The target is a DUF7041 domain-containing protein from Petrolisthes cinctipes.

Target sequence: MENQTTSPAVYGPPPPFVGDSPDIWIIQLDLYFARAQIAQQEVKFQTAVSLLPAHHVMEFIDMIRDPSVQAYDELCGALRSLLGKSTEENLRSILAAQQLGDRKPS

Starting minibinder: PSEALRQVIAFIRKRYPDDPDKEKVIAAIAKMSDKDVEVLLKILNMRKNQPELTLQDVYQLAQAIEASN

In silico complex, binder last:
Amino acid sequence: MENQTTSPAVYGPPPPFVGDSPDIWIIQLDLYFARAQIAQQEVKFQTAVSLLPAHHVMEFIDMIRDPSVQAYDELCGALRSLLGKSTEENLRSILAAQQLGDRKPS
Amino acid sequence: PSEALRQVIAFIRKRYPDDPDKEKVIAAIAKMSDKDVEVLLKILNMRKNQPELTLQDVYQLAQAIEASN
């Protein structure tokens, strides 16, 4: 089977939403945008919103109502804050999981 | 009716022609402020290519927009 190497066809589809791991999804989405040479905040924002389930879109209505020039960056921050762990919760989780002694991980 | 409301109605009737609840959802949206209907239309336009967008999703989006005021 012959591979087509035209630029748009090489991108593949954007990564499906992963609500349990918003940081992982955002990394995957940023890699997709880099491959597709998509840099505009507006395009990134619209792509991300189109991939979110409706119940998460409902949580970002104010952002959709009046998007800033940094709308994608703001959406990513809001996703991490809403669906990820808070800084305090992250610290508790890390301390609970990582209190195995004072050995140095490699 | 406002231009935004006309477009939302057209969207619902085109996309959900056989849904028995479409007129009920249209009636609920018609009670919304013009500015809230504009937000709903913006969201629907961003998501128009999503095959999994249901009429219930549209109704819940409308309710969330009203609640966000």

All structures here are computed, and every effect on binding is a prediction drawn from them, not a measurement.

## Design 1: K42R+L61E

Think of K42R+L61E as a large predicted downgrade to binding. In the starting binder, K42 on helix 3 lies against target I64 and hydrogen-bonds to its backbone, while L61 on helix 4 covers target V57 and M58. The variant cannot be placed on the target with any confidence, so there are no new contacts to read. I suspect the glutamate, since burying a charge against nonpolar side chains is costly, but the paired edits leave that unproven. The starting design remains the running best.

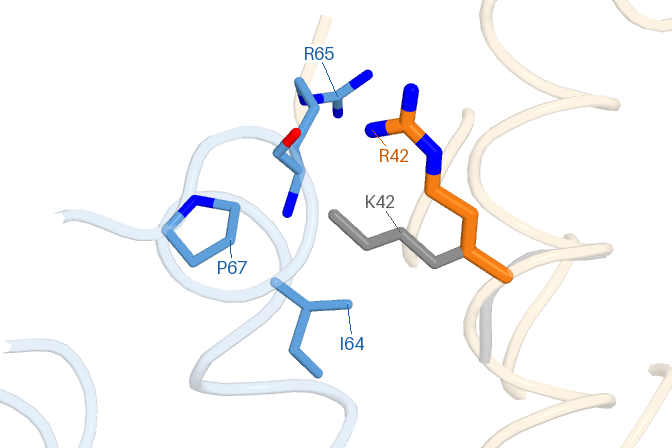
K42R, with the variant laid onto the earlier pose near target I64, R65 and P67; the old side chain is gray, the new one orange and the target's residues blue. Dashes in these pictures mark polar contacts in a single prediction; the description keeps to bonds found in a majority of the models.

## Design 2: A64L

Following A64L, this binder is expected to bind the target far less tightly. Binder A64, on helix 4, rests on target M58, and with leucine there no reliable pose emerges. The methyl group probably fills the available space already, so a bigger side chain would hold the helix off the surface. Alanine stays.

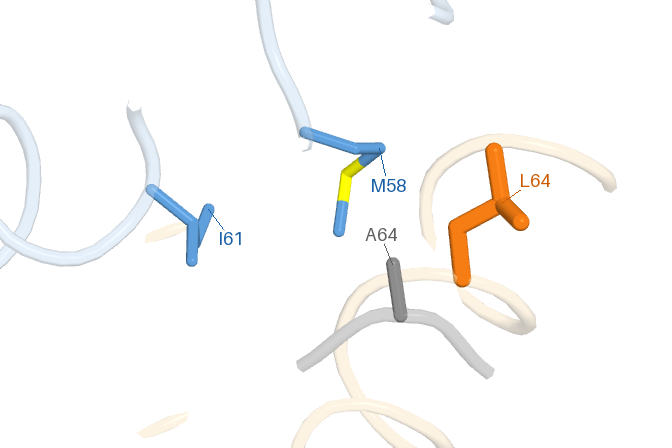
A64L beside target M58 and I61.

## Design 3: Y59G

Predicted binding after Y59G is better than that of the running best. Neither tyrosine nor glycine at this helix 4 position keeps a steady contact with the target, so the contacts do not explain the gain. Glycine usually destabilizes a helix, and I would not draw a general rule from this. Y59G is carried forward.

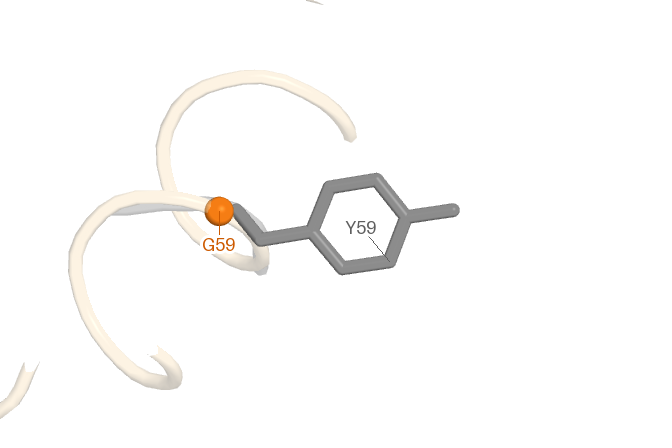
Y59G, with no target residue close enough to be drawn.

## Design 4: N49G

The N49G variant's modeled engagement with the target likely remains steady. Binder position 49 sits in the loop after helix 3 and has no lasting contact with the target as either residue. The side chain seems dispensable, but removing it brings no clear benefit, so N49 is kept.

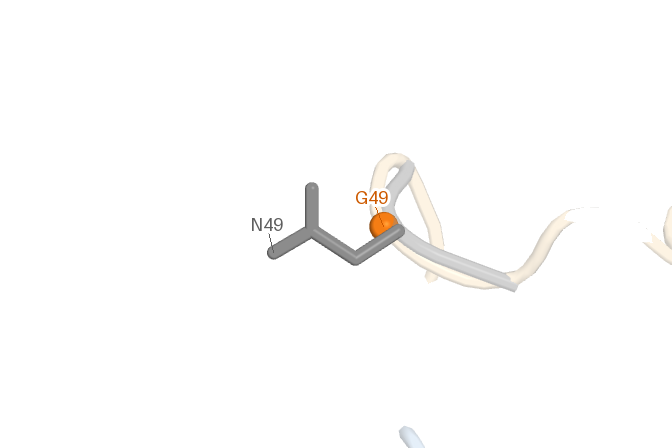
N49G, with no target residue near enough to show.

## Design 5: M46I

With M46I, the binder appears in the prediction to bind the target much less tightly. Binder M46 reaches from helix 3 to target Q46 and V49, whereas the isoleucine variant finds no dependable pose. Both residues are hydrophobic, which points to shape. Methionine is long and flexible, while isoleucine is shorter and branches next to the backbone, where it may crowd the interface. The edit is dropped.

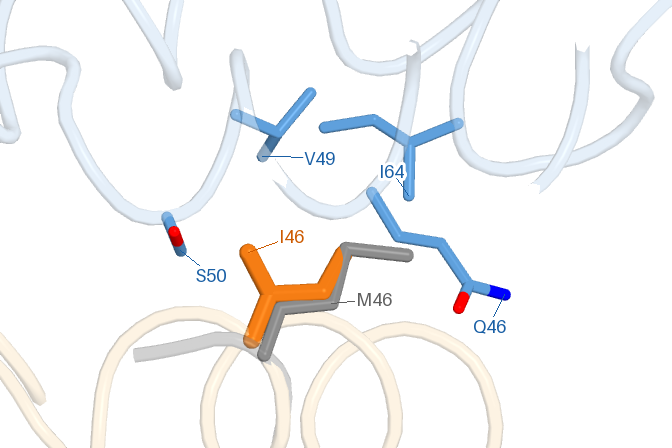
M46I, with the variant laid onto the earlier pose near target Q46, V49, S50 and I64.

## Design 6: Q50K

Think of Q50K as a downgrade to predicted binding. Binder Q50, in the loop, hydrogen-bonds to the backbone of target S50. Lysine loses that bond and only grazes target S50 and L51. A long, charged side chain is probably a poor substitute for a neutral amide here, since it is costly to strip of water and gets little in return. The running best is unchanged.

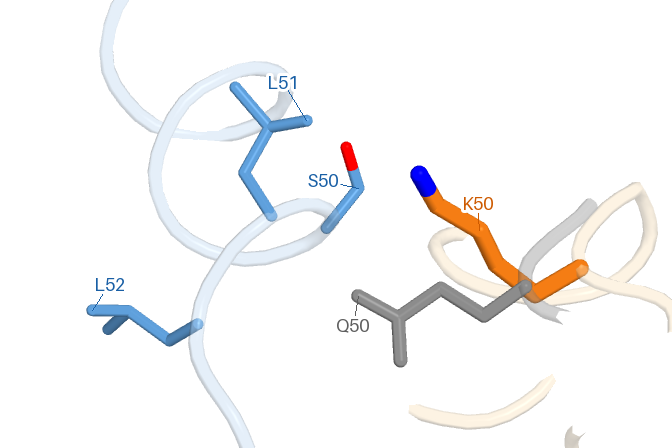
Q50K near target S50, L51 and L52.

## Design 7: Q50W

Following Q50W, the binder is predicted to hold the target less tightly. Like the glutamine it replaces, tryptophan hydrogen-bonds to the backbone of target S50, so the presence of that bond is not the whole story. The large, rigid ring may be awkward to accommodate while making it. This edit is also set aside.

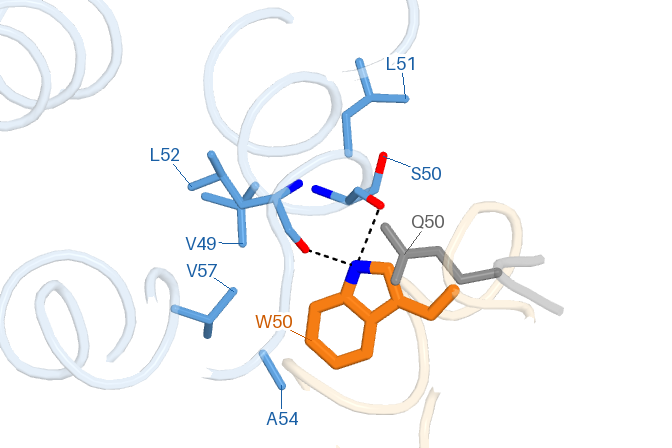
Q50W near target V49, S50, L51, L52, A54 and V57.

## Design 8: Q50N

Computed binding after Q50N is far better than that of the running best. Asparagine keeps the hydrogen bond to the backbone of target S50, so the contacts alone do not account for the gain. It offers glutamine's amide on a chain shorter by one methylene, and may make the bond with better geometry and less loss of freedom. A preference for a compact polar group would also fit the lysine and tryptophan results. Q50N joins Y59G in the running best.

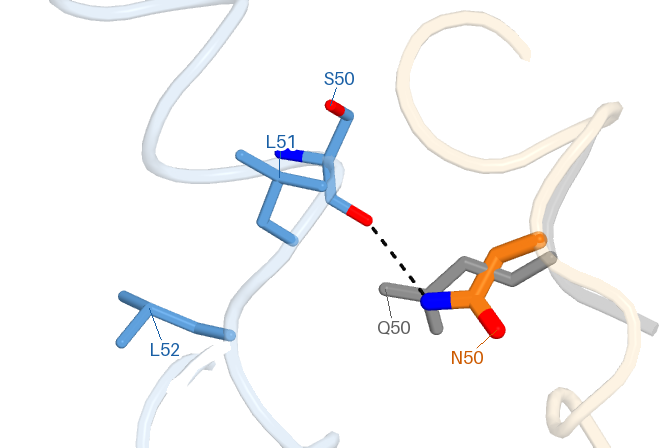
Q50N near target S50, L51 and L52.

## Design 9: S68R

The S68R variant's engagement with the target likely fades, according to the prediction. Near the end of helix 4, binder S68 touches target I61 and hydrogen-bonds to target R65. Arginine retains the I61 contact and forms a salt bridge with target D62, but the bond to R65 goes, as does the one from neighboring binder N69. An exposed salt bridge is often worth little, and this one brings a positive charge close to R65, so the trade is plausibly a poor one. Serine stays.

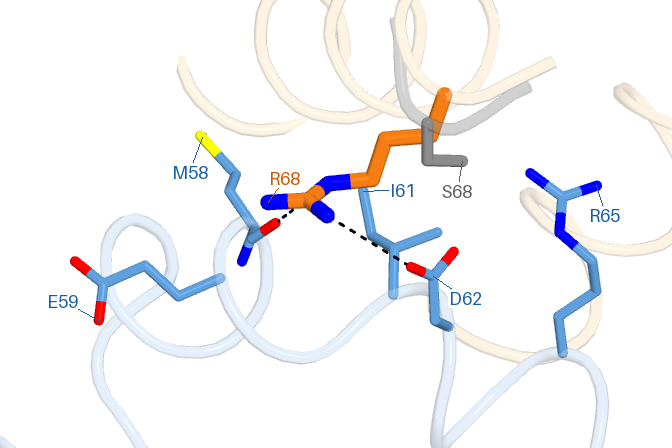
S68R among target M58, E59, I61, D62 and R65.

## Design 10: V39L+R47Y

With V39L+R47Y, the modeled binder appears to bind the target much more tightly. Both edits are on helix 3. Binder V39 touches target R65, and the longer leucine also reaches target I64. Binder R47 lies on target V57 and hydrogen-bonds to the backbone of target V49 and L52. Tyrosine instead spreads across target S50, A54 and V57, bonding to the backbone of L52 and A54.

There are losses too: binder D36 gives up its salt bridge with target R65, binder I43 leaves target V57, and binder M46 leaves target Q46. My reading is that better nonpolar coverage outweighs them, with tyrosine supplying a flat ring and a hydroxyl for a largely uncharged patch with accessible backbone. Neither edit is tested alone, so they share the credit, and both are carried forward.

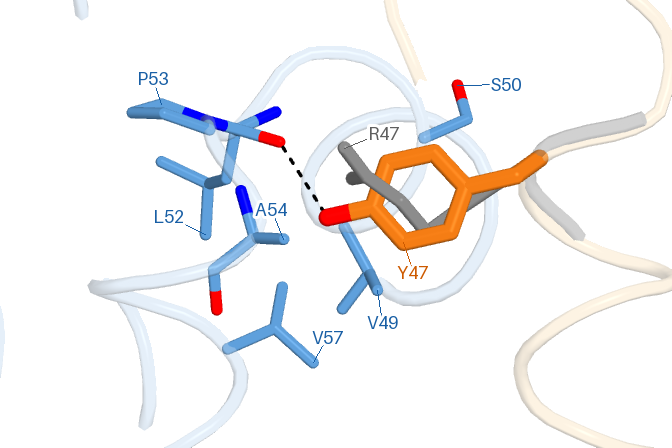
R47Y beside target V49, S50, L52, P53, A54 and V57.

## Design 11: Q60N

Think of Q60N as a neutral edit for predicted binding. Binder position 60, on helix 4, leans on target M58 with either amide. The contact seems indifferent to this small change in length, and the running best keeps Q60.

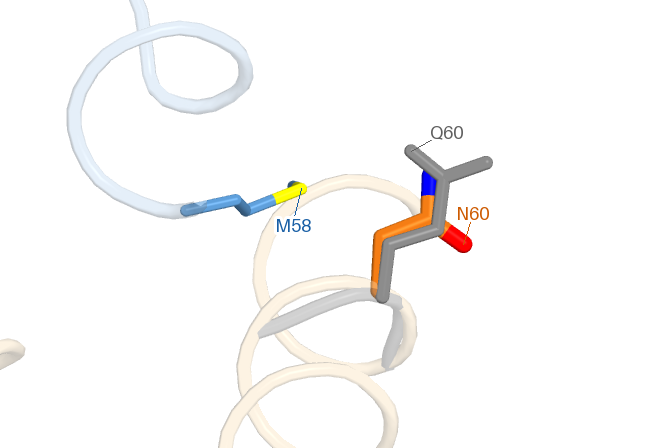
Q60N next to target M58.

## Design 12: L53K

Following L53K, we should expect this binder to bind far less tightly. Binder L53, in the loop, only brushes target A54, while lysine hydrogen-bonds to the backbone of target L52. Meanwhile, binder Y47 loses its bonds to the backbone of target L52 and A54 and its contact with V57. Binder L39, I43 and M46 pick up target I61, V57 and Q46, respectively, but that apparently does not compensate. Leucine may matter by supporting the arrangement around Y47, and it is retained.

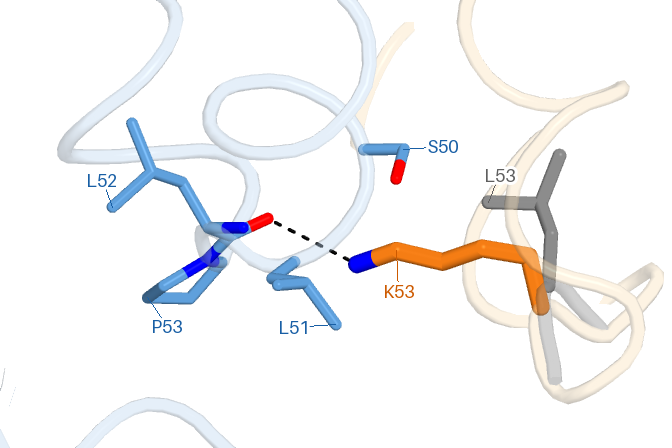
L53K near target S50, L51, L52 and P53, with the old binder laid onto the new pose.

## Design 13: M46Q

Predicted binding after M46Q is much worse than that of the running best. Binder M46 now sits on target V49. Glutamine touches both V49 and S50 of the target, and target R65 gains a salt bridge with binder D36 and a hydrogen bond to the backbone of binder I65. However, binder K42 stops packing against target I64.

Glutamine has roughly methionine's reach, but its polar tip probably suits the valine surface poorly. Together with M46I, this suggests that the site needs both a flexible, unbranched shape and nonpolar character. Methionine stays.

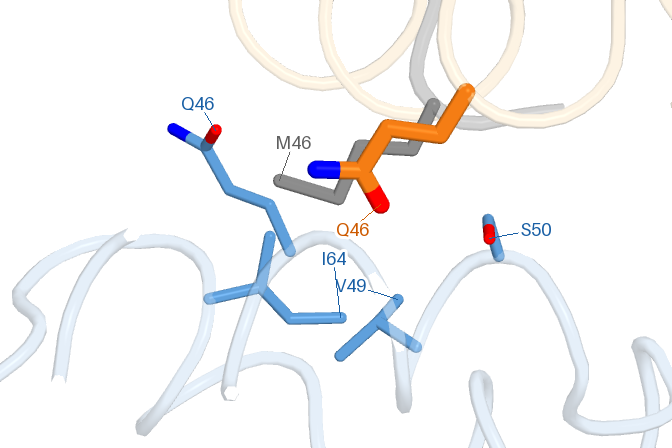
M46Q near target Q46, V49, S50 and I64.

## Design 14: D36K+K42L

In the prediction, the D36K+K42L variant's engagement with the target likely weakens. On helix 3, binder D36 has only a glancing contact with target R65, and lysine has no steady contact at all. Leucine at binder position 42 still lies against target I64, but its side chain cannot make lysine's hydrogen bond to that backbone. The missing bond could be responsible, as could repulsion between the new K36 and target R65; this design cannot separate them. Neither edit is kept.

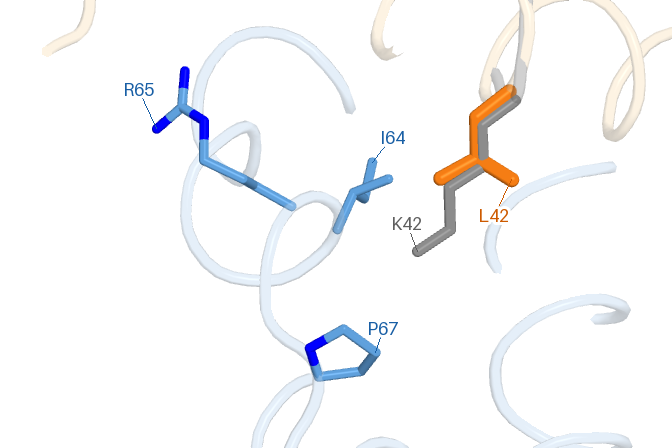
K42L beside target I64, R65 and P67.

## Design 15: L53M

With L53M, the binder appears to bind less tightly in the model. The faint contact of binder L53 with target A54 disappears, and farther away binder S68 comes off target I61. Even a hydrophobic replacement of similar size falls short, so leucine's particular shape may help set the loop and the helix that follows it. The running best stands.

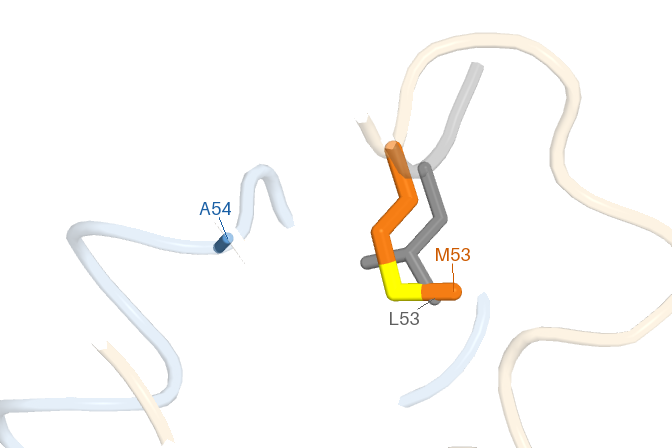
L53M near target A54.

## Design 16: I65G

Think of I65G as a major downgrade to computed binding. Binder I65, on helix 4, packs against target I61. Glycine removes that contact, and binder S68 loses its hold on I61 as well, while the backbone at position 65 hydrogen-bonds to target R65. That bond is probably a poor return for uncovering a hydrophobic patch, and glycine may also loosen the helix. Isoleucine is retained.

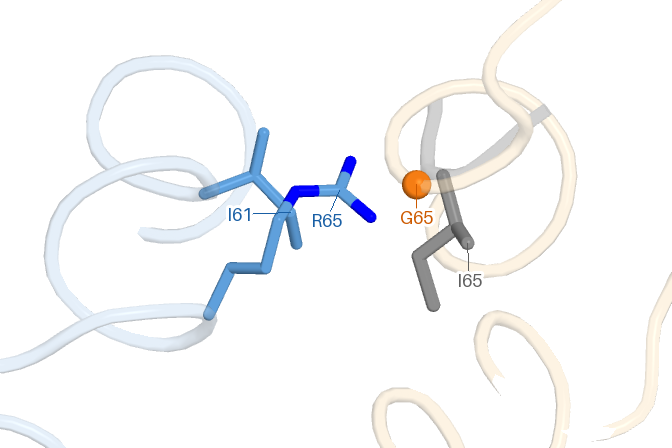
I65G beside target I61 and R65.

## Design 17: L39M+A64G

Following L39M+A64G, this binder is predicted to grip the target far less tightly. Methionine at binder position 39 keeps leucine's contacts with target I64 and R65 and adds I61. On helix 4, binder A64 rests on target M58 and I61, whereas glycine scarcely reaches M58. Elsewhere, binder K42 and I43 both stop packing on target I64, I43 picks up target V57, and binder Y47 trades its bond to the backbone of target A54 for one to V49.

Losing the alanine methyl may leave a gap and unsettle the helix, which would fit the snug site suggested by A64L. L39M could contribute too, and both edits are dropped.

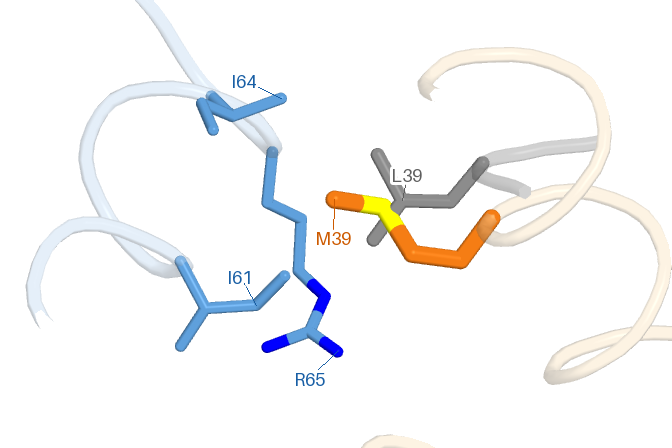
L39M beside target I61, I64 and R65.

## Design 18: L53Y

Modeled binding after L53Y is far worse than that of the running best. Tyrosine makes a firmer contact with target A54 than leucine does, and binder I43 gains target V57. But binder Y47 loses its bond to the backbone of A54, and binder S68 separates from target I61. Lysine, methionine and tyrosine at binder position 53 all disturb contacts made by other residues, so I infer that leucine's main job is to position its neighbors. L53 stays.

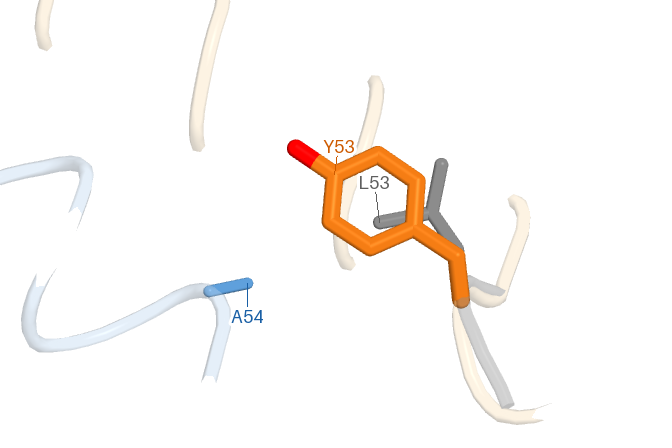
L53Y near target A54, with the old binder laid onto the new pose.

## What the target wants

The best design overall is design 10, carrying V39L+R47Y+Q50N+Y59G. It is predicted to bind far better than the start, with a confidently modeled interface.

Final sequence: PSEALRQVIAFIRKRYPDDPDKEKVIAAIAKMSDKDVELLLKILNMYKNNPELTLQDVGQLAQAIEASN

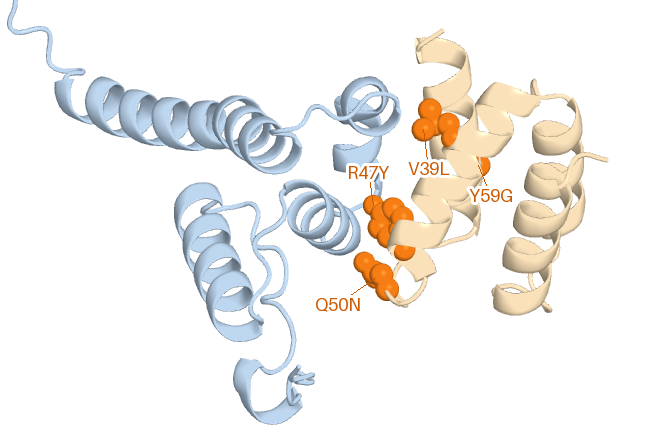
The whole final complex, with the target pale blue, the binder pale orange and the side chains that differ from the start as orange spheres.

The predictions favor close nonpolar packing on target V49, A54, V57, M58, I61 and I64, supported by hydrogen bonds to the target's backbone. On binder helix 3, that means L39 and I43 against target I64, a flexible, nonpolar M46 on target V49, and K42 bonded to the backbone of target I64. Binder Y47, favored in combination with L39, covers target S50, A54 and V57 while bonding to the backbone there. In the binder's loop, position 50 favors the short amide of asparagine and position 53 favors leucine.

On binder helix 4, the predictions favor hydrophobic L61 and I65, a small A64, and S68 bonded to target R65. Binder D57 rests on target A54 and is untested, while position 60 accepts either amide against target M58. Away from the interface, glycine is neutral at binder position 49 and favored at 59 for reasons the contacts do not reveal.

The predictions argue against isoleucine or a polar tip at binder position 46, long or bulky side chains at 50, leucine at 64, glycine at 65 and arginine at 68. Charge at 61, glycine at 64 and replacing K42 are suspect, though each is seen only in a paired edit. Above all, they discourage buying a new salt bridge or hydrogen bond at the expense of contacts that already fit.